Engineer: What are we binding, and with what?

Analyst: The target is an HNH nuclease domain-containing protein from Myroides, possibly one domain of it. HNH domains are best known from enzymes that cut DNA. The binder is an antibody Fv, a VH paired with a VL, and each chain is numbered sequentially from its first residue. Nothing here is measured: the structures are predicted, and each binding outcome rests on a score of the predicted interface.

Target sequence: MKYAKPKGIKPISDKRKTEIQQYTILRKEFLSDPKNQICPITKQPTTDVHHKKGRVGSLFLDTRYWLAVSREGHRIIEENPEWAKENGYSLNRLN
Starting design: VH: EVQLQQSGTVLARPGASVKMSCKASGYTFTKYFMHWVKQRPGQGLEWIGTILPKFGVTSYNQKFKGKAKLTAVTSASTAYMEVSSLTNEDSAVYYCTRDDVLSKQGLDYWGQGTSVTVSS VL: DVLMTQTPLSLPVSLGDQASISCRSSQSLLDSDDINLLEWYLQKPGQSPKLLIYKASNRASGVPDRFSGSGSGTDFTLKISRVEAEDLGVYYCFQYQSTQTFGGGTKLEIK

This is the structural model for those sequences.
Amino acid sequence: MKYAKPKGIKPISDKRKTEIQQYTILRKEFLSDPKNQICPITKQPTTDVHHKKGRVGSLFLDTRYWLAVSREGHRIIEENPEWAKENGYSLNRLN
Amino acid sequence: EVQLQQSGTVLARPGASVKMSCKASGYTFTKYFMHWVKQRPGQGLEWIGTILPKFGVTSYNQKFKGKAKLTAVTSASTAYMEVSSLTNEDSAVYYCTRDDVLSKQGLDYWGQGTSVTVSS
Amino acid sequence: DVLMTQTPLSLPVSLGDQASISCRSSQSLLDSDDINLLEWYLQKPGQSPKLLIYKASNRASGVPDRFSGSGSGTDFTLKISRVEAEDLGVYYCFQYQSTQTFGGGTKLEIK
């Protein structure tokens, strides 16, 4: 029925809502930090956060594994996963 | 052994362009940034910009955007810089120098410099 | 933009003297790993610049131990314990924490 509600969105737990809110705050703080203004891969201004160990579980908010990157630097990492690991821009989740 | 061999002296007229080269040997050319640095006679060093040859990505000092253009030919292990719309202010020695950003060990090898003289 | 201020502009010395050169930045040069992204270069007359010190205090390969770097954040010093004739030239600090900037240079010369 065309005037029915849009298809339902799966419920987001209260814990997940809190994680998303905290991520938004932490990302804003990270990108504002003078230490994080230049992408190491491109030497261009930072615009993005790359999660070196991925976003699973507690790693999502673990800023120790965040990398400041430009849009172009982020694309290079995503398109060249073996190169990114060789250069320490991506890490295995274990160790 | 690492070497950066730059192209020879250029005498140019105002309004022309010059394209100079920096040929790398003794290391994996695509693994390092190549930086370019300007030095006018009797003056200090000025960073122009850098290129990462593996991906062709560049970053420039805002002062040199539109004035300098950095390129690289990986099959020839050679970086290039083109300086356009030459004026007397472009008369300088131009250096290339390499950088391994991961090790953060500085600009460890420099070319011998290319002298550009712009005269009417 | 990060401003890099070197002092003094000119430093006349006698051979065998200690020399001290200051470099000051308008903002902290520490990266996210608390590494100072500050380097020192020497340019001898008629030559290309040569790396002396990286990460504020580490001597580059082949640099004599009479050269030492110190400081952190915004204030950095290069010291030469006993100046030799081959040390004469212009010294530059260089930062790459935010874009890349050379200091204005300090000329080390004989009195």

Engineer: How does the starting design sit?

Analyst: Mostly through VH. In the model, CDR-H2 does much of the work. Phe55 packs against target Ile76, Asn80 and Trp83, and Lys54 also lies on Trp83. Val57 meets Thr42 and Glu72, Thr50 touches Lys43, Thr58 makes a backbone hydrogen bond to Gln44, and the Ser59 side chain bonds to the backbone of Lys43. From CDR-H1, Phe33 covers Ile41 and Lys43. Leu102 in CDR-H3 reaches Asn87 and Tyr89. VL adds a salt bridge from Asp34 to Lys35 and a hydrogen bond from the Gln97 side chain to the backbone of Pro34. On the target, Glu72, Ile76, Trp83 and Asn87 are helical, and the rest of the site is loop. This design is the first current lead.

Engineer: The first step combines VH Phe55Tyr in CDR-H2, VH Val101Thr in CDR-H3 and VL Leu30Val in CDR-L1. What happens?

Analyst: The trio is predicted to bind much more weakly, so the lead stays. Phe55 had packed on Ile76, Asn80 and Trp83, Leu30 only grazed Lys35, and Val101 had no steady contact. With the swaps, the model no longer places the binder reliably. The polar hydroxyl of tyrosine may suit that greasy patch poorly, but three swaps came together and none can be singled out.

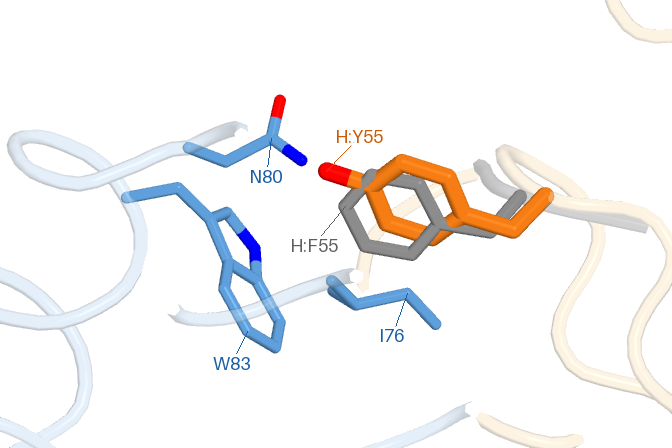
Close-up of VH Phe55Tyr laid onto the earlier design's pose, with target Ile76, Asn80 and Trp83; the old side chain is gray, the new one orange and the target residues blue. Only one of the repeated predictions is pictured each time, with dashes for its possible hydrogen bonds; only those that persist from model to model count as bonds in the text.

Engineer: Next, VH Leu52Ile alone, also in CDR-H2?

Analyst: It ranks far lower, and the lead is unchanged. Leu52 makes only marginal contact with target Ile41, and the variant has no dependable pose to compare. Leucine and isoleucine are equally greasy and differ only in shape, so the contacts don't explain so large a drop.

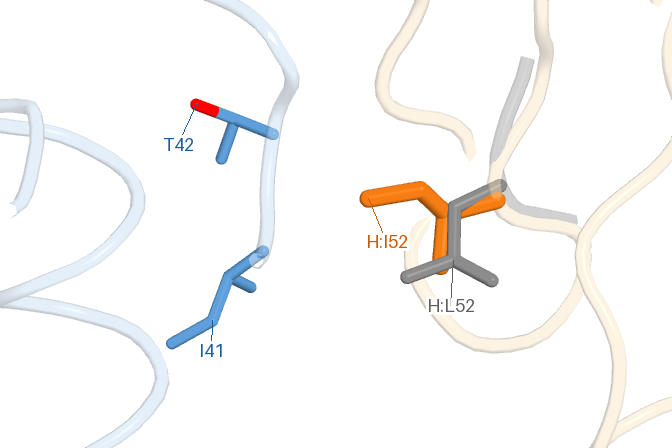
Close-up of VH Leu52Ile, with target Ile41 and Thr42.

Engineer: Back to position 55: VH Phe55Trp, together with VL Leu30Gly?

Analyst: Computed binding goes down sharply, and the pair is dropped. Once more the predicted placement becomes unreliable, so the packing of Phe55 on Ile76, Asn80 and Trp83 can't be counted on. Tryptophan is aromatic but bulkier, perhaps too large for this spot. The loss of Leu30 in the same step keeps that uncertain.

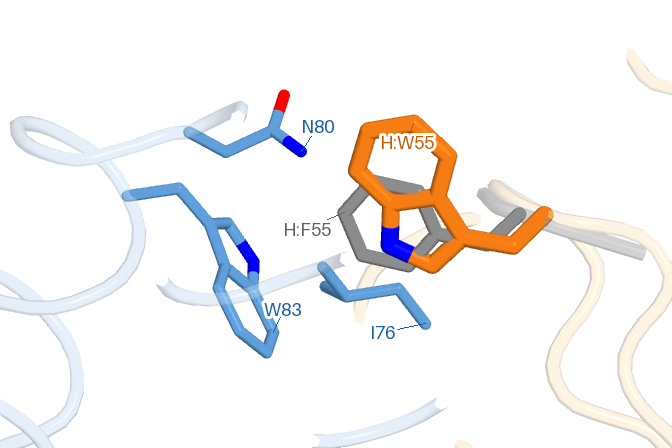
Close-up of VH Phe55Trp laid onto the earlier design's pose, with target Ile76, Asn80 and Trp83.

Engineer: What about VH Phe33Val in CDR-H1?

Analyst: Predicted affinity is far lower, and the lead holds. Phe33 had lain across Ile41 and Lys43, and with valine no trustworthy pose remains. Valine is smaller and has no ring, which probably leaves that loop poorly covered.

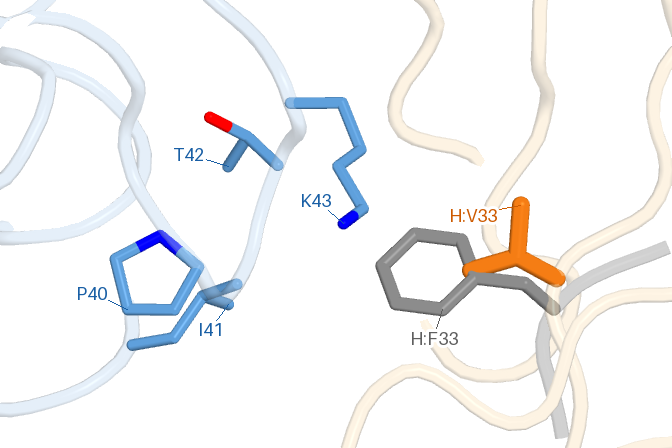
Close-up of VH Phe33Val, with target Pro40, Ile41, Thr42 and Lys43.

Engineer: And VH Phe33Tyr at the same place?

Analyst: This one is predicted to bind more tightly, and it becomes the current lead. Tyr33 keeps the packing on Ile41 and Lys43, and its side chain gains hydrogen bonds to the backbone of Pro40 and Ile41. A likely reason is that tyrosine keeps the aromatic ring and adds a polar group beside exposed loop backbone.

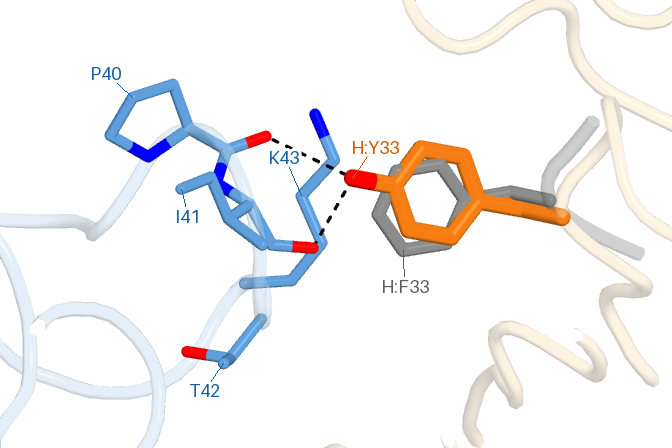
Close-up of VH Phe33Tyr, with target Pro40, Ile41, Thr42 and Lys43.

Engineer: On that lead, VL Gln97Tyr in CDR-L3?

Analyst: It ranks lower, so Gln97 stays. Gln97 bonds through its side chain to the backbone of Pro34. Tyr97 keeps that bond, adds one to the backbone of Lys35, and packs on both residues. On contacts alone it looks richer, so they don't explain the loss.

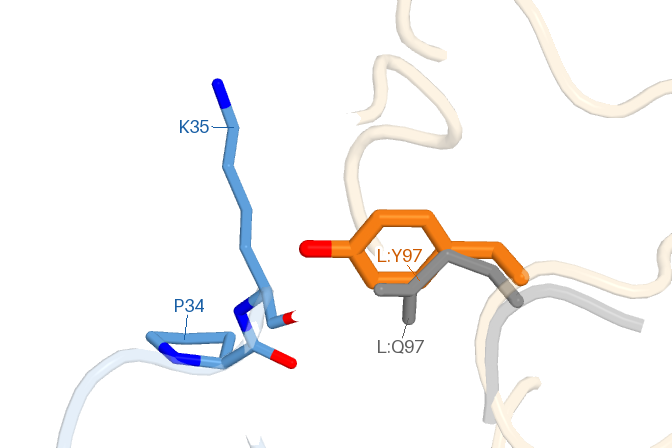
Close-up of VL Gln97Tyr, with target Pro34 and Lys35.

Engineer: VH Ser59Thr, near the end of CDR-H2?

Analyst: Computed binding goes down, and serine is kept. The side-chain hydrogen bond moves from the backbone of Lys43 to that of Thr42. Position 59 still packs on Lys43, but neighboring Thr50 loses its own contact there. The extra methyl group of threonine may crowd a close fit.

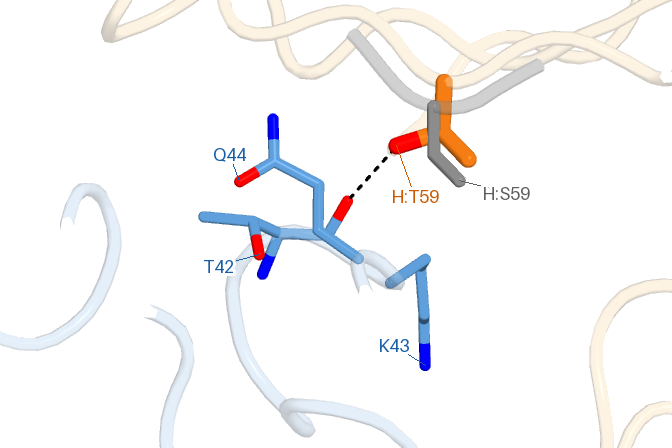
Close-up of VH Ser59Thr, with target Thr42, Lys43 and Gln44.

Engineer: VL Ser98Gly in CDR-L3?

Analyst: Predicted affinity is higher, and Gly98 joins Tyr33 in the current lead. Yet the interface hardly changes: serine made slight contact with Ile38, and so does glycine. Nothing in the contacts accounts for the gain.

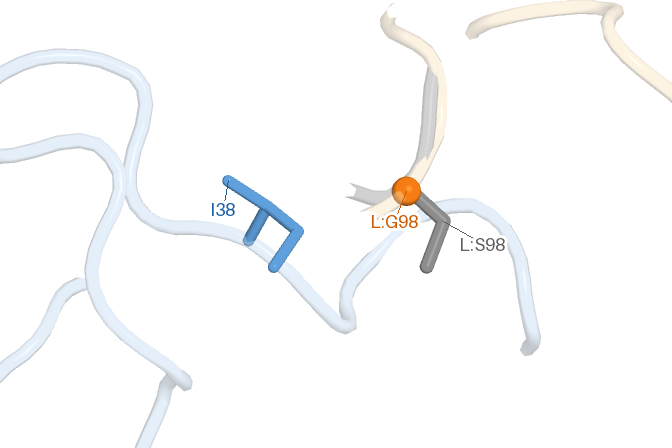
Close-up of VL Ser98Gly, with target Ile38.

Engineer: Now three at once: VH Tyr33Met, VH Thr50Trp and VL Thr99Phe?

Analyst: Together they are predicted to bind far more weakly, and all three are discarded. At stake were Tyr33's packing on Ile41 and Lys43 with its bonds to the Pro40 and Ile41 backbone, Thr50's contact with Lys43, and a faint touch of Thr99 on Ile38. The model finds no convincing arrangement for the variant. Methionine can't replace tyrosine's ring or hydroxyl, and tryptophan is much larger than threonine. Either could hurt, but the step doesn't separate them.

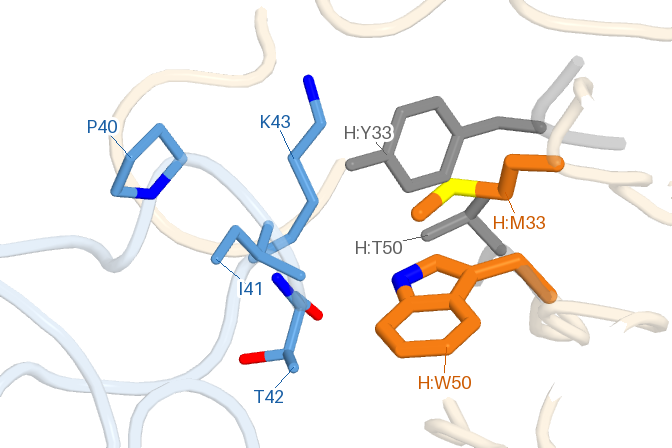
Close-up of VH Tyr33Met and VH Thr50Trp, with target Pro40, Ile41, Thr42 and Lys43.

Engineer: Another VH trio: Lys54Leu, Phe55Tyr and Leu102Trp?

Analyst: It ranks far lower, and the lead is untouched. Before the swaps, Lys54 lay on Trp83, Phe55 on Ile76, Asn80 and Trp83, and Leu102 on Asn87. Afterwards the predicted pose can't be relied on. Tyrosine at 55 has now appeared in two failing combinations, which fits a preference for a purely nonpolar ring but doesn't prove it.

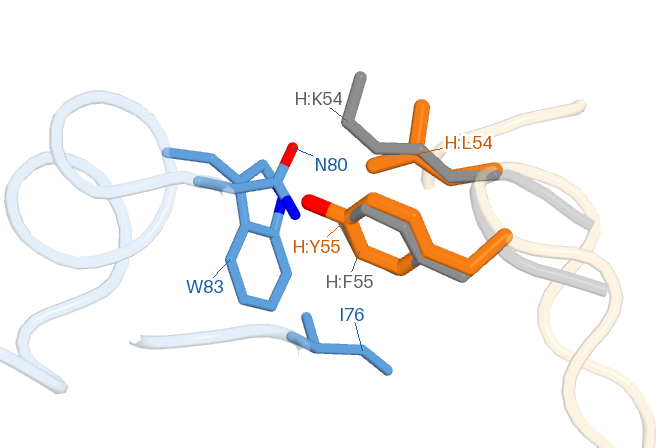
Close-up of VH Phe55Tyr and VH Lys54Leu laid onto the earlier design's pose, with target Ile76, Asn80 and Trp83.

Engineer: VH Lys54Ile by itself?

Analyst: Predicted affinity is essentially level, and the swap isn't adopted. Lys54 packs on Trp83, while Ile54 makes only light contact with it. That contact therefore seems to contribute little, and the positive charge doesn't look essential.

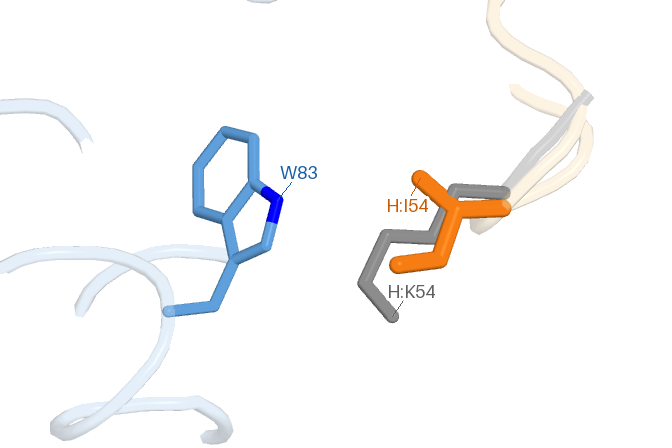
Close-up of VH Lys54Ile, with target Trp83.

Engineer: VH Phe55Ser with VL Leu30Met?

Analyst: Computed binding falls steeply, so both are rejected. Phe55 had filled the space against Ile76, Asn80 and Trp83, and the variant has no pose worth trusting. Serine is small and polar, so it probably can't cover that surface, though Leu30Met changed alongside it.

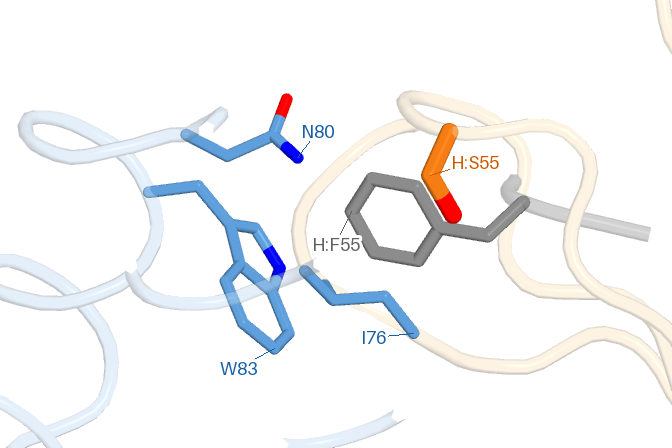
Close-up of VH Phe55Ser, with target Ile76, Asn80 and Trp83.

Engineer: VH Pro53Val in CDR-H2 plus VH Asp99Glu in CDR-H3?

Analyst: The pair is predicted to bind more tightly, and both swaps enter the current lead. Asp99 had no steady contact, whereas Glu99 forms a salt bridge with Lys43. Position 53 touches nothing steadily before or after. Elsewhere, His35 now packs on Lys43 and Leu52 on Ile41, while Val57 lets go of Ile76. Glutamate has the same charge as aspartate on a longer side chain, which may be what lets it reach the lysine. Still, the swaps were not tested apart.

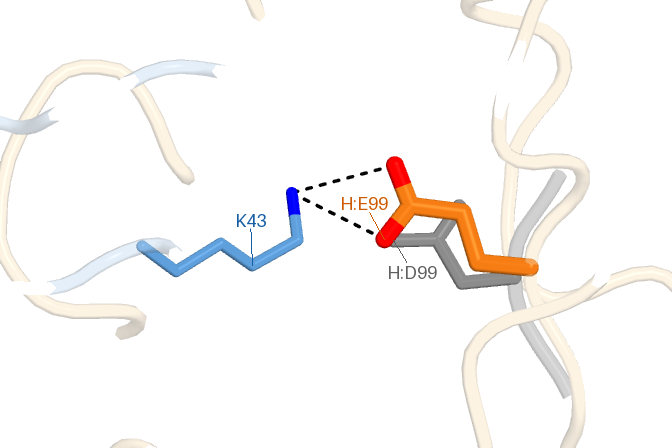
Close-up of VH Asp99Glu, with target Lys43.

Engineer: VL Leu30Phe, alone this time?

Analyst: It makes no real difference to the predicted ranking, and leucine stays. Both side chains only skim Lys35, so a larger, aromatic group finds little to hold there.

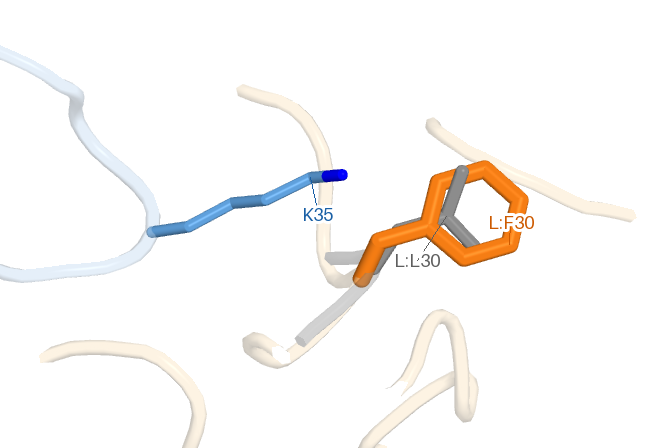
Close-up of VL Leu30Phe, with target Lys35.

Engineer: VH Tyr33Asp with VH Lys54Phe?

Analyst: Predicted affinity is far lower, and the lead keeps Tyr33 and Lys54. Asp33 loses the packing on Ile41 and Lys43 and the bonds to the Pro40 and Ile41 backbone. Phe54 has no steady hold on Trp83, and His35 leaves Lys43. New packing of Leu52 on Thr42 and Leu102 on Tyr89 doesn't make up for it. Aspartate is small and has no ring, which probably costs most of what Tyr33 supplied, though Lys54Phe may share the blame.

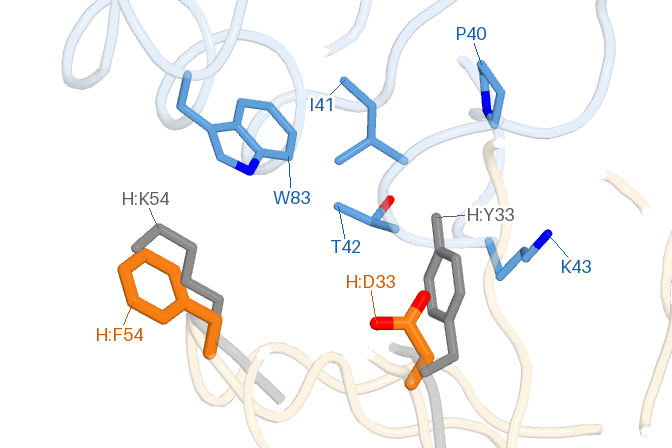
Close-up of VH Tyr33Asp and VH Lys54Phe, with target Pro40, Ile41, Thr42, Lys43 and Trp83.

Engineer: VH Met34Ile, VH Leu102Gly and VL Asp31Asn together?

Analyst: The set ranks higher, and all three swaps are carried forward. Leu102 had packed on Asn87, while Gly102 only brushes Tyr89. Position 34 has no steady contact either way, and position 31 stays at the edge of Lys35. The Gln97 side chain shifts its hydrogen bond from the backbone of Pro34 to that of Lys35. These changes don't explain the gain, and no single swap can claim it.

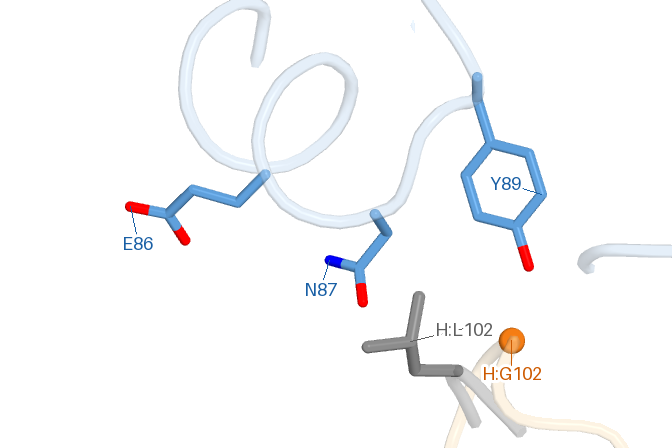
Close-up of VH Leu102Gly, with target Glu86, Asn87 and Tyr89.

Engineer: Which design is best overall?

Analyst: This last lead, predicted to bind far more tightly than the start. It carries Tyr33, Ile34, Val53, Glu99 and Gly102 in VH, and Asn31 and Gly98 in VL.

Final design: VH: EVQLQQSGTVLARPGASVKMSCKASGYTFTKYYIHWVKQRPGQGLEWIGTILVKFGVTSYNQKFKGKAKLTAVTSASTAYMEVSSLTNEDSAVYYCTREDVGSKQGLDYWGQGTSVTVSS VL: DVLMTQTPLSLPVSLGDQASISCRSSQSLLNSDDINLLEWYLQKPGQSPKLLIYKASNRASGVPDRFSGSGSGTDFTLKISRVEAEDLGVYYCFQYQGTQTFGGGTKLEIK

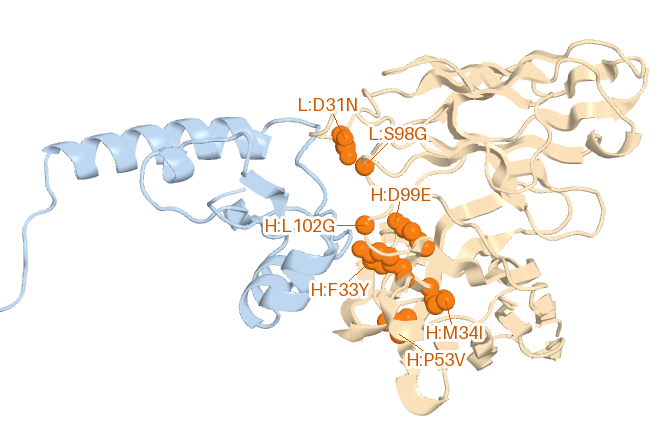
The whole final complex, target pale blue and binder pale orange, with the side chains that differ from the start shown as orange spheres.

Engineer: So what does this target want from a binder?

Analyst: The predictions favor a VH-led interface centered on the loop around Lys43. At VH 33 they favor tyrosine: an aromatic ring over Ile41 and Lys43 plus a polar group for the nearby backbone. Phenylalanine is second best, and valine alone does badly. Methionine and aspartate failed too, but in combinations. At VH 59, small serine is preferred to threonine. At VH 99, an acid long enough to pair with Lys43 looks promising, though glutamate arrived with Pro53Val.

Against Ile76, Asn80 and Trp83, keep phenylalanine at VH 55. Tyrosine, tryptophan and serine all fared badly there, always alongside other swaps. Keep leucine at VH 52 as well, even though its contacts don't say why. VH 54 tolerates isoleucine, so it is a freer position.

On VL, the predictions favor glutamine at 97, bonding to the loop backbone at Pro34 or Lys35, and glycine at 98. Position 30 accepts phenylalanine without benefit. The broader caution is that added bulk or added contacts don't guarantee better predicted binding: Gln97Tyr gains contacts and still ranks lower.